# Designing an antibody Fv against a YwbE family protein

The target is a YwbE family protein from Methanomicrobiaceae.

Target sequence: MPFITGEYGNNKTGIRISANQRNISVLSKIMKRKNKEMTTITDARQRSNITPGILVKIVLKKDQRSGKLTDGKVSEILTNSSYHPHGIKVRLSDGQVGRVKEIS

Starting Fv, with heavy (H:) and light (L:) chains each numbered sequentially: VH: EVKLEESGGGLVQPGGSMKLSCAASGFTFSEYNMNWVRQSPEKGLEWVAEIGNDPDDPAIYYAESVKERFTILRDDSKSSVYLQMNSLRAEDTGIYYCSRIDKTGGPTPVPWFGVWGAGTTVTVSS VL: DIQMTQSPTSLSASVGETVTITCRTSENIGDDLTWYQQKQGKSPQVLVYNADTLEDGVPSRFSGSGSGTQYSLKINSLQPEDFGTYYCQHAKSDPMTFGGGTKLEIK

Predicted complex (target, then binder):
């Protein structure tokens, strides 16, 4: 089964836990402590996991500072390699372009 | 220990050039946007430039006052960010900090300058 | 650009007093307000982000509040290590801008 991302509270992307984000933090702690139960996270860095028509969350170029995610349906896969460490670049059906961070 | 260390400052004549360096350690450098912020008595703290973390197509931004004269660069293999400064002016004098952007989680993250180096001083004077 | 106006520009206070520093913005910035402390000869360091959230390791005598266009940093029971300069900053839009600073001095 898949793994739980191990960077609770010390996220690689510099995400800090605010007062209004506490519930997300508590859930992350519970997942780490629950040692045999893991959530499957489909790896958006693998091109094979992304096909036109699926629902994704992407980071647009303009949102690289914040990491804000944009929802959409994949129209075109723009990364030619089988793997990209920052996510597979796609075009959404509305024309927006960015790297996939989550597969819905 | 998360650390940023700037170098390369000094005295330079107006119209001259200088390249600043910032070495990062203690975190996964390739996952963060990096910035330069400067400080002077006259203008206080002033954001200068930002470079995104996408290795193929980083978002790059400049303050209007430095646009077309300064170039921000990064080298993830060296965990370093640079600022090439050309056509320097007296008003570019100040302490230059490199800084890492941190952000809140959730659907609408809020960024801020979460980590600062100690700074390197640039003096533009005849 | 969003203008950040801090008041007062400088403030004299004694150890043990409570002080409040304000930051007014020319536009609504929501929660995109960060407070920094800069001690003499040092770089700025984050105290409060997201308007009201303390950075880890910051003493609870510091608190941030406000929304919209008016924000405050309150320091209860001042300690000797609290003297220095305080800056607000927004990241609502480009360019990110800072306030002019509030210098907190020993009375």

Every structure and outcome here is a computed prediction, and none rests on a binding measurement.

## 1. Positions H:52 and L:49

We begin with two mutations, G to Y at position H:52 and Y to M at position L:49. The candidate scores far below its parent, the starting design, which we keep.

H:G52, in CDR-H2, only grazes the target's Q64 (target residues carry no prefix). L:Y49 is a framework residue with no stable contact. The candidate cannot be placed reliably on the target, so we have no new contacts to inspect. Glycine has no side chain, and an aromatic ring may simply not fit here, though we cannot separate its effect from the light-chain mutation.

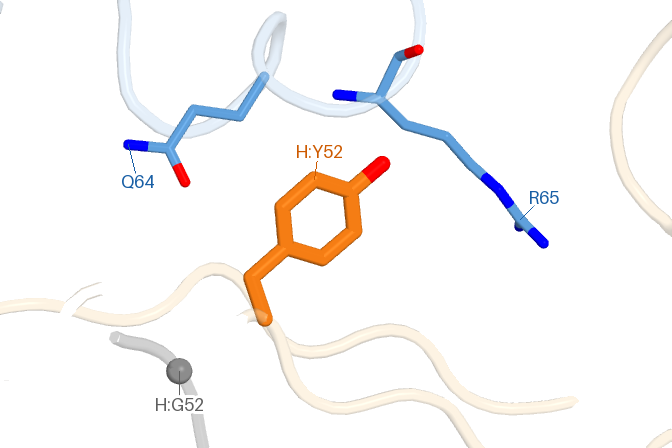
G to Y at position H:52 beside target Q64 and R65, with the old side chain in gray, the new one in orange and the target's residues in blue. Each close-up shows one of several predicted models, with close polar atoms joined by dashes; the description keeps to bonds found in a majority of the models.

## 2. Position H:53

Now we move one residue along CDR-H2 and change N to Y at position H:53. This scores far above the parent and takes its place.

The asparagine rests against H86 and makes a backbone hydrogen bond to Q64. The tyrosine gives up that bond and lies against both residues. The pose moves as well, and H:N33 loses its packing on Q64. A plausible reading is that a broad ring fills the space between the target's glutamine and histidine better than a small amide does, and that this is worth more than the lost contacts.

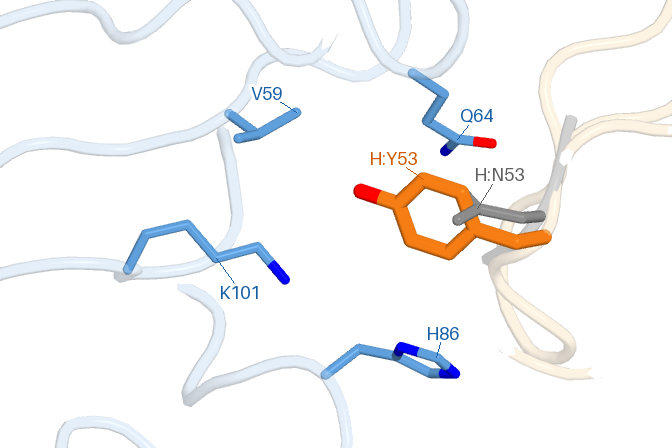
N to Y at position H:53, with target V59, Q64, H86 and K101.

## 3. Positions H:30 and H:33

In CDR-H1, we change S to L at position H:30 and N to S at position H:33. The pair scores below the parent and is dropped.

Locally, little happens. H:L30 keeps the serine's backbone hydrogen bond to H86, and H:S33, like the asparagine, just brushes Q64 and R65. The Fv repositions, and H:Y53 and H:D54 even gain backbone hydrogen bonds to Q64. These contacts do not account for the decline. Notice that extra hydrogen bonds are no guarantee of a better design.

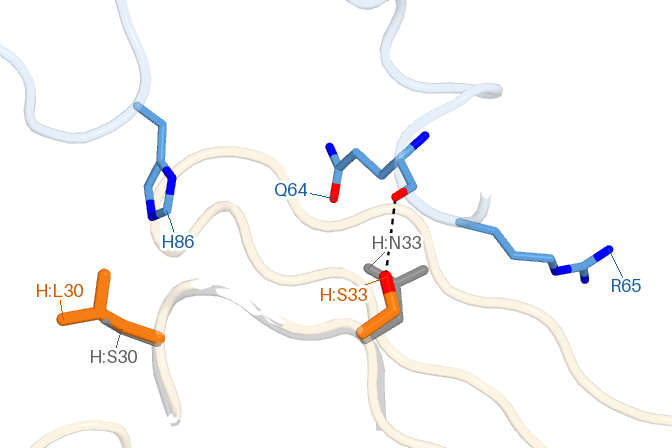
S to L at position H:30 and N to S at position H:33, with target Q64, R65 and H86.

## 4. Position H:101

Next comes I to L at position H:101, in CDR-H3. It scores below the parent, so the isoleucine stays.

Both side chains sit against R65. With leucine the pose adjusts, and hydrogen bonds appear from H:N33 to the backbone of Q64 and from H:Y61 to the backbone of K62. Nothing there explains the loss. Isoleucine branches closer to the backbone than leucine does, and perhaps that shape better supports the loop.

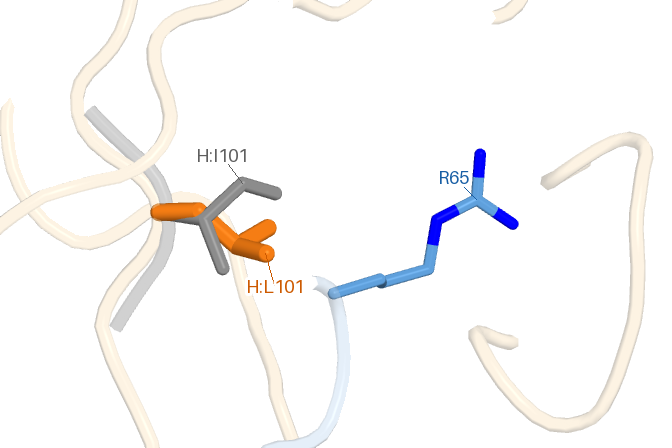
I to L at position H:101, next to target R65.

## 5. Positions H:52 and L:94

Here we combine G to W at position H:52 with D to T at position L:94. The result scores far below the parent, and we discard it.

In the parent, H:G52 lies just within reach of Q64, and L:D94, in CDR-L3, forms a salt bridge with R65. The candidate has no dependable pose. Threonine cannot supply the negative charge, and tryptophan needs a great deal of room. Both candidates with a ring at H:52 fare badly, which suggests crowding, but each also carries a second mutation.

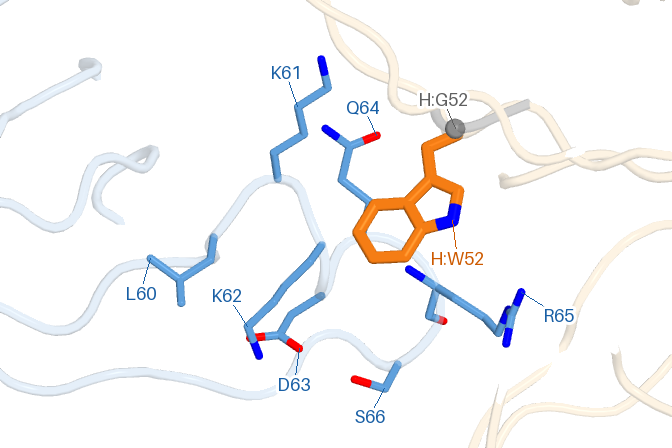
G to W at position H:52, laid onto the parent's pose, with target residues L60 through S66.

## 6. Positions L:55 and L:96

We turn to E to N at position L:55 and M to T at position L:96. This candidate scores far below the parent, which remains unchanged.

L:E55, in CDR-L2, has only a glancing contact with K12, and the asparagine has no lasting one. In CDR-L3, L:M96 leans on R65, whereas the shorter threonine hardly reaches it. As the pose changes, H:P109 picks up packing on G67, but L:D94 loses its salt bridge to R65. The light chain has largely let go of that arginine. That is the likeliest cause, although neither mutation is tested alone.

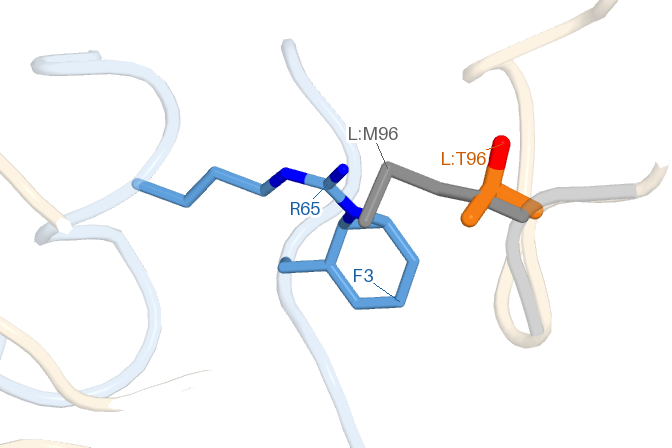
M to T at position L:96, with the parent laid onto the new pose and target F3 and R65 shown.

## 7. Position L:56

With D to L at position L:56, the candidate scores about level with the parent, and we keep the aspartate.

Neither side chain at this CDR-L2 position makes a consistent contact with the target. The pose does move, but trading a charge for a hydrophobic group seems to matter little away from the interface.

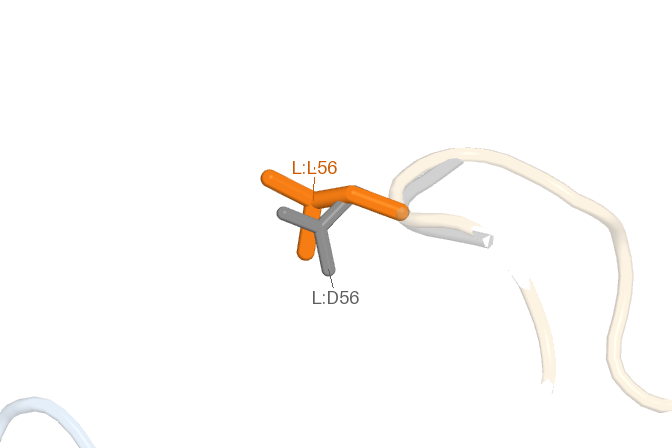
D to L at position L:56, with the parent laid onto the new pose and no target residue near enough to draw.

## 8. Positions H:31 and L:55

Now take E to D at position H:31 and E to Q at position L:55. Together they score above the parent, and both are carried forward.

The CDR-H1 mutation shortens an acidic side chain that skims H86 both before and after. The CDR-L2 mutation removes a charge, along with the faint contact to K12. The pose shifts, but no new interaction explains the gain, and we cannot assign it to either mutation. It does suggest that losing K12 is not the main trouble in candidate 6.

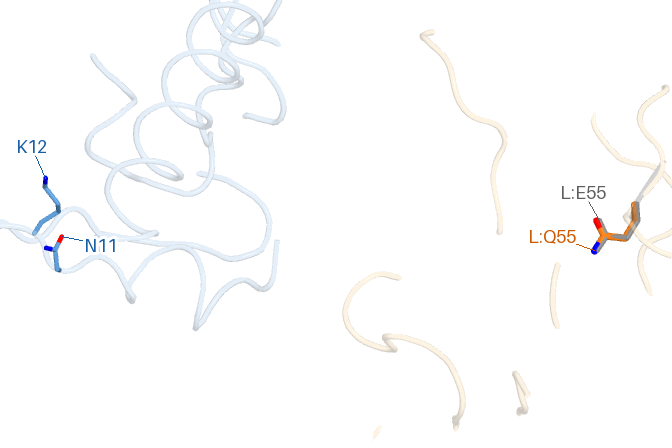
E to Q at position L:55, with target N11 and K12.

## 9. Positions H:53 and H:109

We change Y back to N at position H:53, along with P to G at position H:109. The combination scores far below the parent and is set aside.

In the parent, H:Y53 covers Q64 and H86, while H:P109, in CDR-H3, lies against S66 and K68. With both replaced, the prediction settles on no trustworthy pose. Candidate 2 leads us to expect a cost for removing the ring. Exchanging rigid proline for flexible glycine may add to it by loosening the loop.

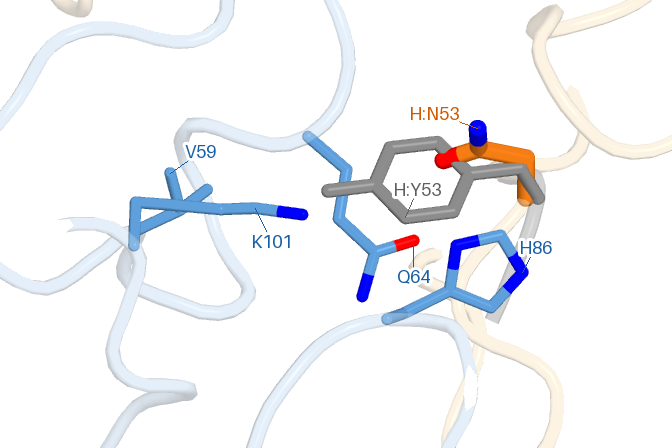
Y to N at position H:53, laid onto the parent's pose, with target V59, Q64, H86 and K101.

## 10. Positions H:30 and H:33

Back in CDR-H1, we try S to F at position H:30 and N to K at position H:33. This scores far below the parent, and neither mutation is kept.

In the current parent, H:S30 makes its backbone hydrogen bond to H86 and H:N33 sits against Q64. The candidate's placement is too uncertain to read. Lysine would bring a positive charge near R65, and phenylalanine would add bulk near H86. Since candidate 3 also enlarges H:30, a small residue may suit that spot, but these two positions only ever change together.

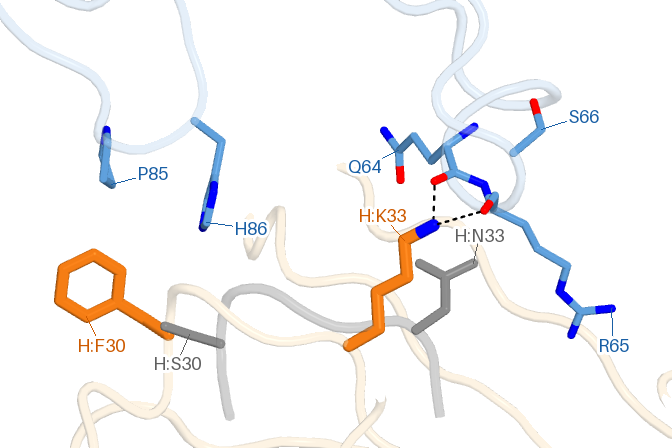
S to F at position H:30 and N to K at position H:33, with target Q64, R65, S66, P85 and H86.

## 11. Position H:109

On its own, P to Q at position H:109 scores below the parent. We keep the proline.

Proline contacts both S66 and K68, while glutamine retains only S66. The compact ring probably offers a better surface to the lysine's hydrocarbon stem, and it may also hold CDR-H3 in shape. Glycine, in candidate 9, would lack both qualities.

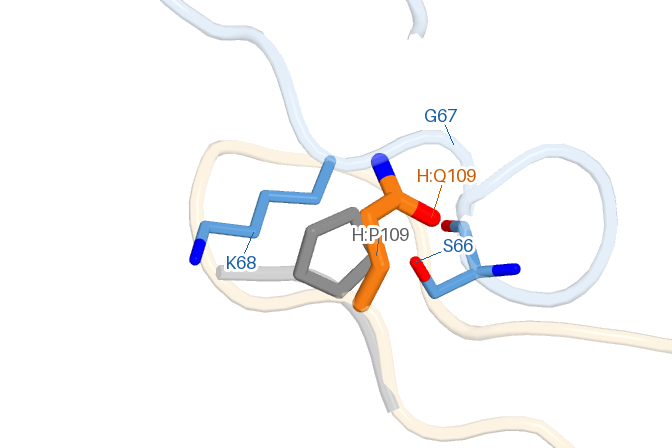
P to Q at position H:109, with target S66, G67 and K68.

## 12. Positions H:103 and H:111

Staying in CDR-H3, we change K to R at position H:103 and P to V at position H:111. This candidate scores above the parent and succeeds it.

H:K103 rests on S66 and G67. The arginine keeps the S66 contact and donates hydrogen bonds to the backbone of Q64 and R65, a job that suits its guanidinium group. H:V111 sits against R65 and S66, just as the proline does. In the altered pose, H:A59 no longer packs on Q64, nor H:I101 on R65. The new hydrogen bonds are a tempting explanation, but this pair alone cannot tell us which mutation helps.

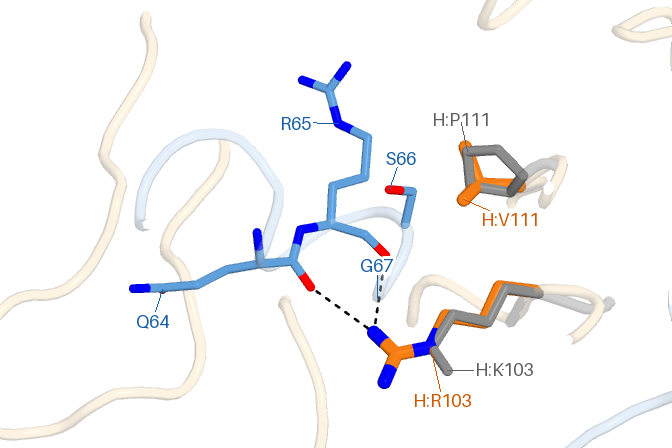
K to R at position H:103 and P to V at position H:111, with the parent laid onto the new pose and target Q64 through G67 shown.

## 13. Position H:103

Reverting R to K at position H:103 scores roughly the same as the parent, so the arginine stays.

The pose shifts, and the lysine touches S66 without the hydrogen bonds to Q64 and R65. Those bonds therefore seem to add little. Because this candidate still carries H:V111, the valine is the likelier source of the preceding gain. It contacts the same residues as proline, so any advantage may lie in a closer fit or a freer backbone.

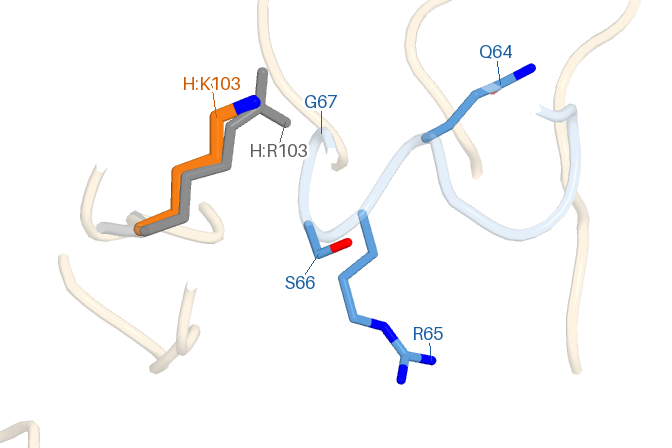
R to K at position H:103, with target Q64, R65, S66 and G67.

## 14. Positions H:57 and L:94

We pair D to E at position H:57 with D to L at position L:94. The candidate scores on a par with the parent, which we retain.

H:D57, in CDR-H2, packs on K61, forms salt bridges with K61 and K89, and makes a backbone hydrogen bond to Q64. Glutamate keeps the links to K89 and Q64 but loses K61. At L:94, leucine replaces the salt bridge to R65 with packing. L:M96 comes away from R65, while H:N33 now packs on it and H:P55 packs on H86.

Gains and losses may be cancelling. Compare candidate 6, where the light chain loses its hold on R65 with no replacement. Here, other packing around the arginine appears able to stand in.

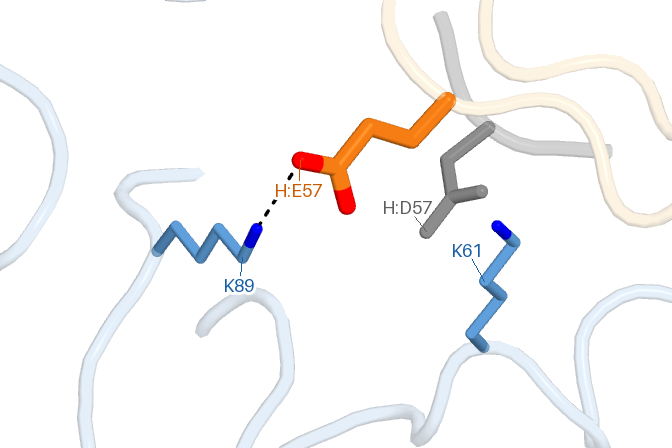
D to E at position H:57, with target K61 and K89.

## 15. Positions H:53 and H:103

We change Y to N at position H:53 and R to L at position H:103. The candidate scores far below the parent and is not adopted.

It removes the ring lying on Q64 and H86, together with the arginine that meets Q64, R65 and S66, and no credible pose emerges. Candidates 2 and 9 make the missing tyrosine the main suspect. Leucine may contribute too, since it lacks the length and charge that lysine and arginine share.

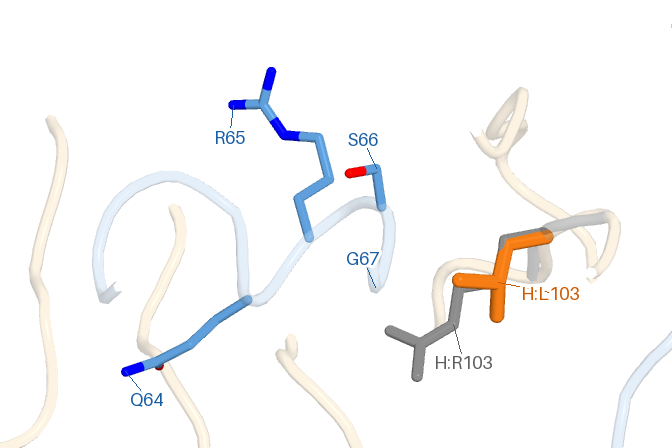
R to L at position H:103, laid onto the parent's pose, with target Q64, R65, S66 and G67.

## What this target wants from a binder

The best design is candidate 12. It scores far above the start, and its interface is predicted with confidence. It carries H:D31, H:Y53, H:R103, H:V111 and L:Q55.

Final sequence: VH: EVKLEESGGGLVQPGGSMKLSCAASGFTFSDYNMNWVRQSPEKGLEWVAEIGYDPDDPAIYYAESVKERFTILRDDSKSSVYLQMNSLRAEDTGIYYCSRIDRTGGPTPVVWFGVWGAGTTVTVSS VL: DIQMTQSPTSLSASVGETVTITCRTSENIGDDLTWYQQKQGKSPQVLVYNADTLQDGVPSRFSGSGSGTQYSLKINSLQPEDFGTYYCQHAKSDPMTFGGGTKLEIK

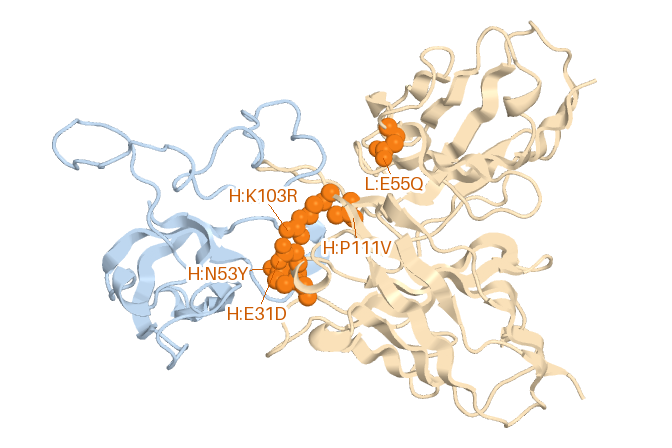
The whole final complex, with the target in pale blue, the binder in pale orange and the side chains that differ from the start as orange spheres.

The predictions favor a binder that surrounds the target's helical Q64, R65 and S66. The clearest preference is for tyrosine at H:53, spanning Q64 and the loop residue H86. R65 takes acidic partners at H:E50 and L:D94, with hydrophobic packing from L:M96 and H:V111, although leucine at L:94 is tolerated in one pairing. Beside S66, the predictions favor proline at H:109, and either arginine or lysine serves at H:103.

The neighboring basic surface is met by acids in CDR-H2: H:D54 and H:D56 pair with R99, and H:D57 with K61 and K89. H:D56 also hydrogen bonds to H84, while backbone hydrogen bonds link H:S30 to H86 and H:A59 to Q64. Of these, H:D54, H:D56 and H:A59 are never varied, nor is H:E50, so their importance is inferred from the modelled structure.

The predictions argue against asparagine at H:53, leucine at H:101 and glutamine at H:109. With less certainty, because the mutations come in pairs, they also disfavor rings at H:52, bulk at H:30, a positive charge at H:33, and shortening L:96 so that R65 is left without its light-chain partners.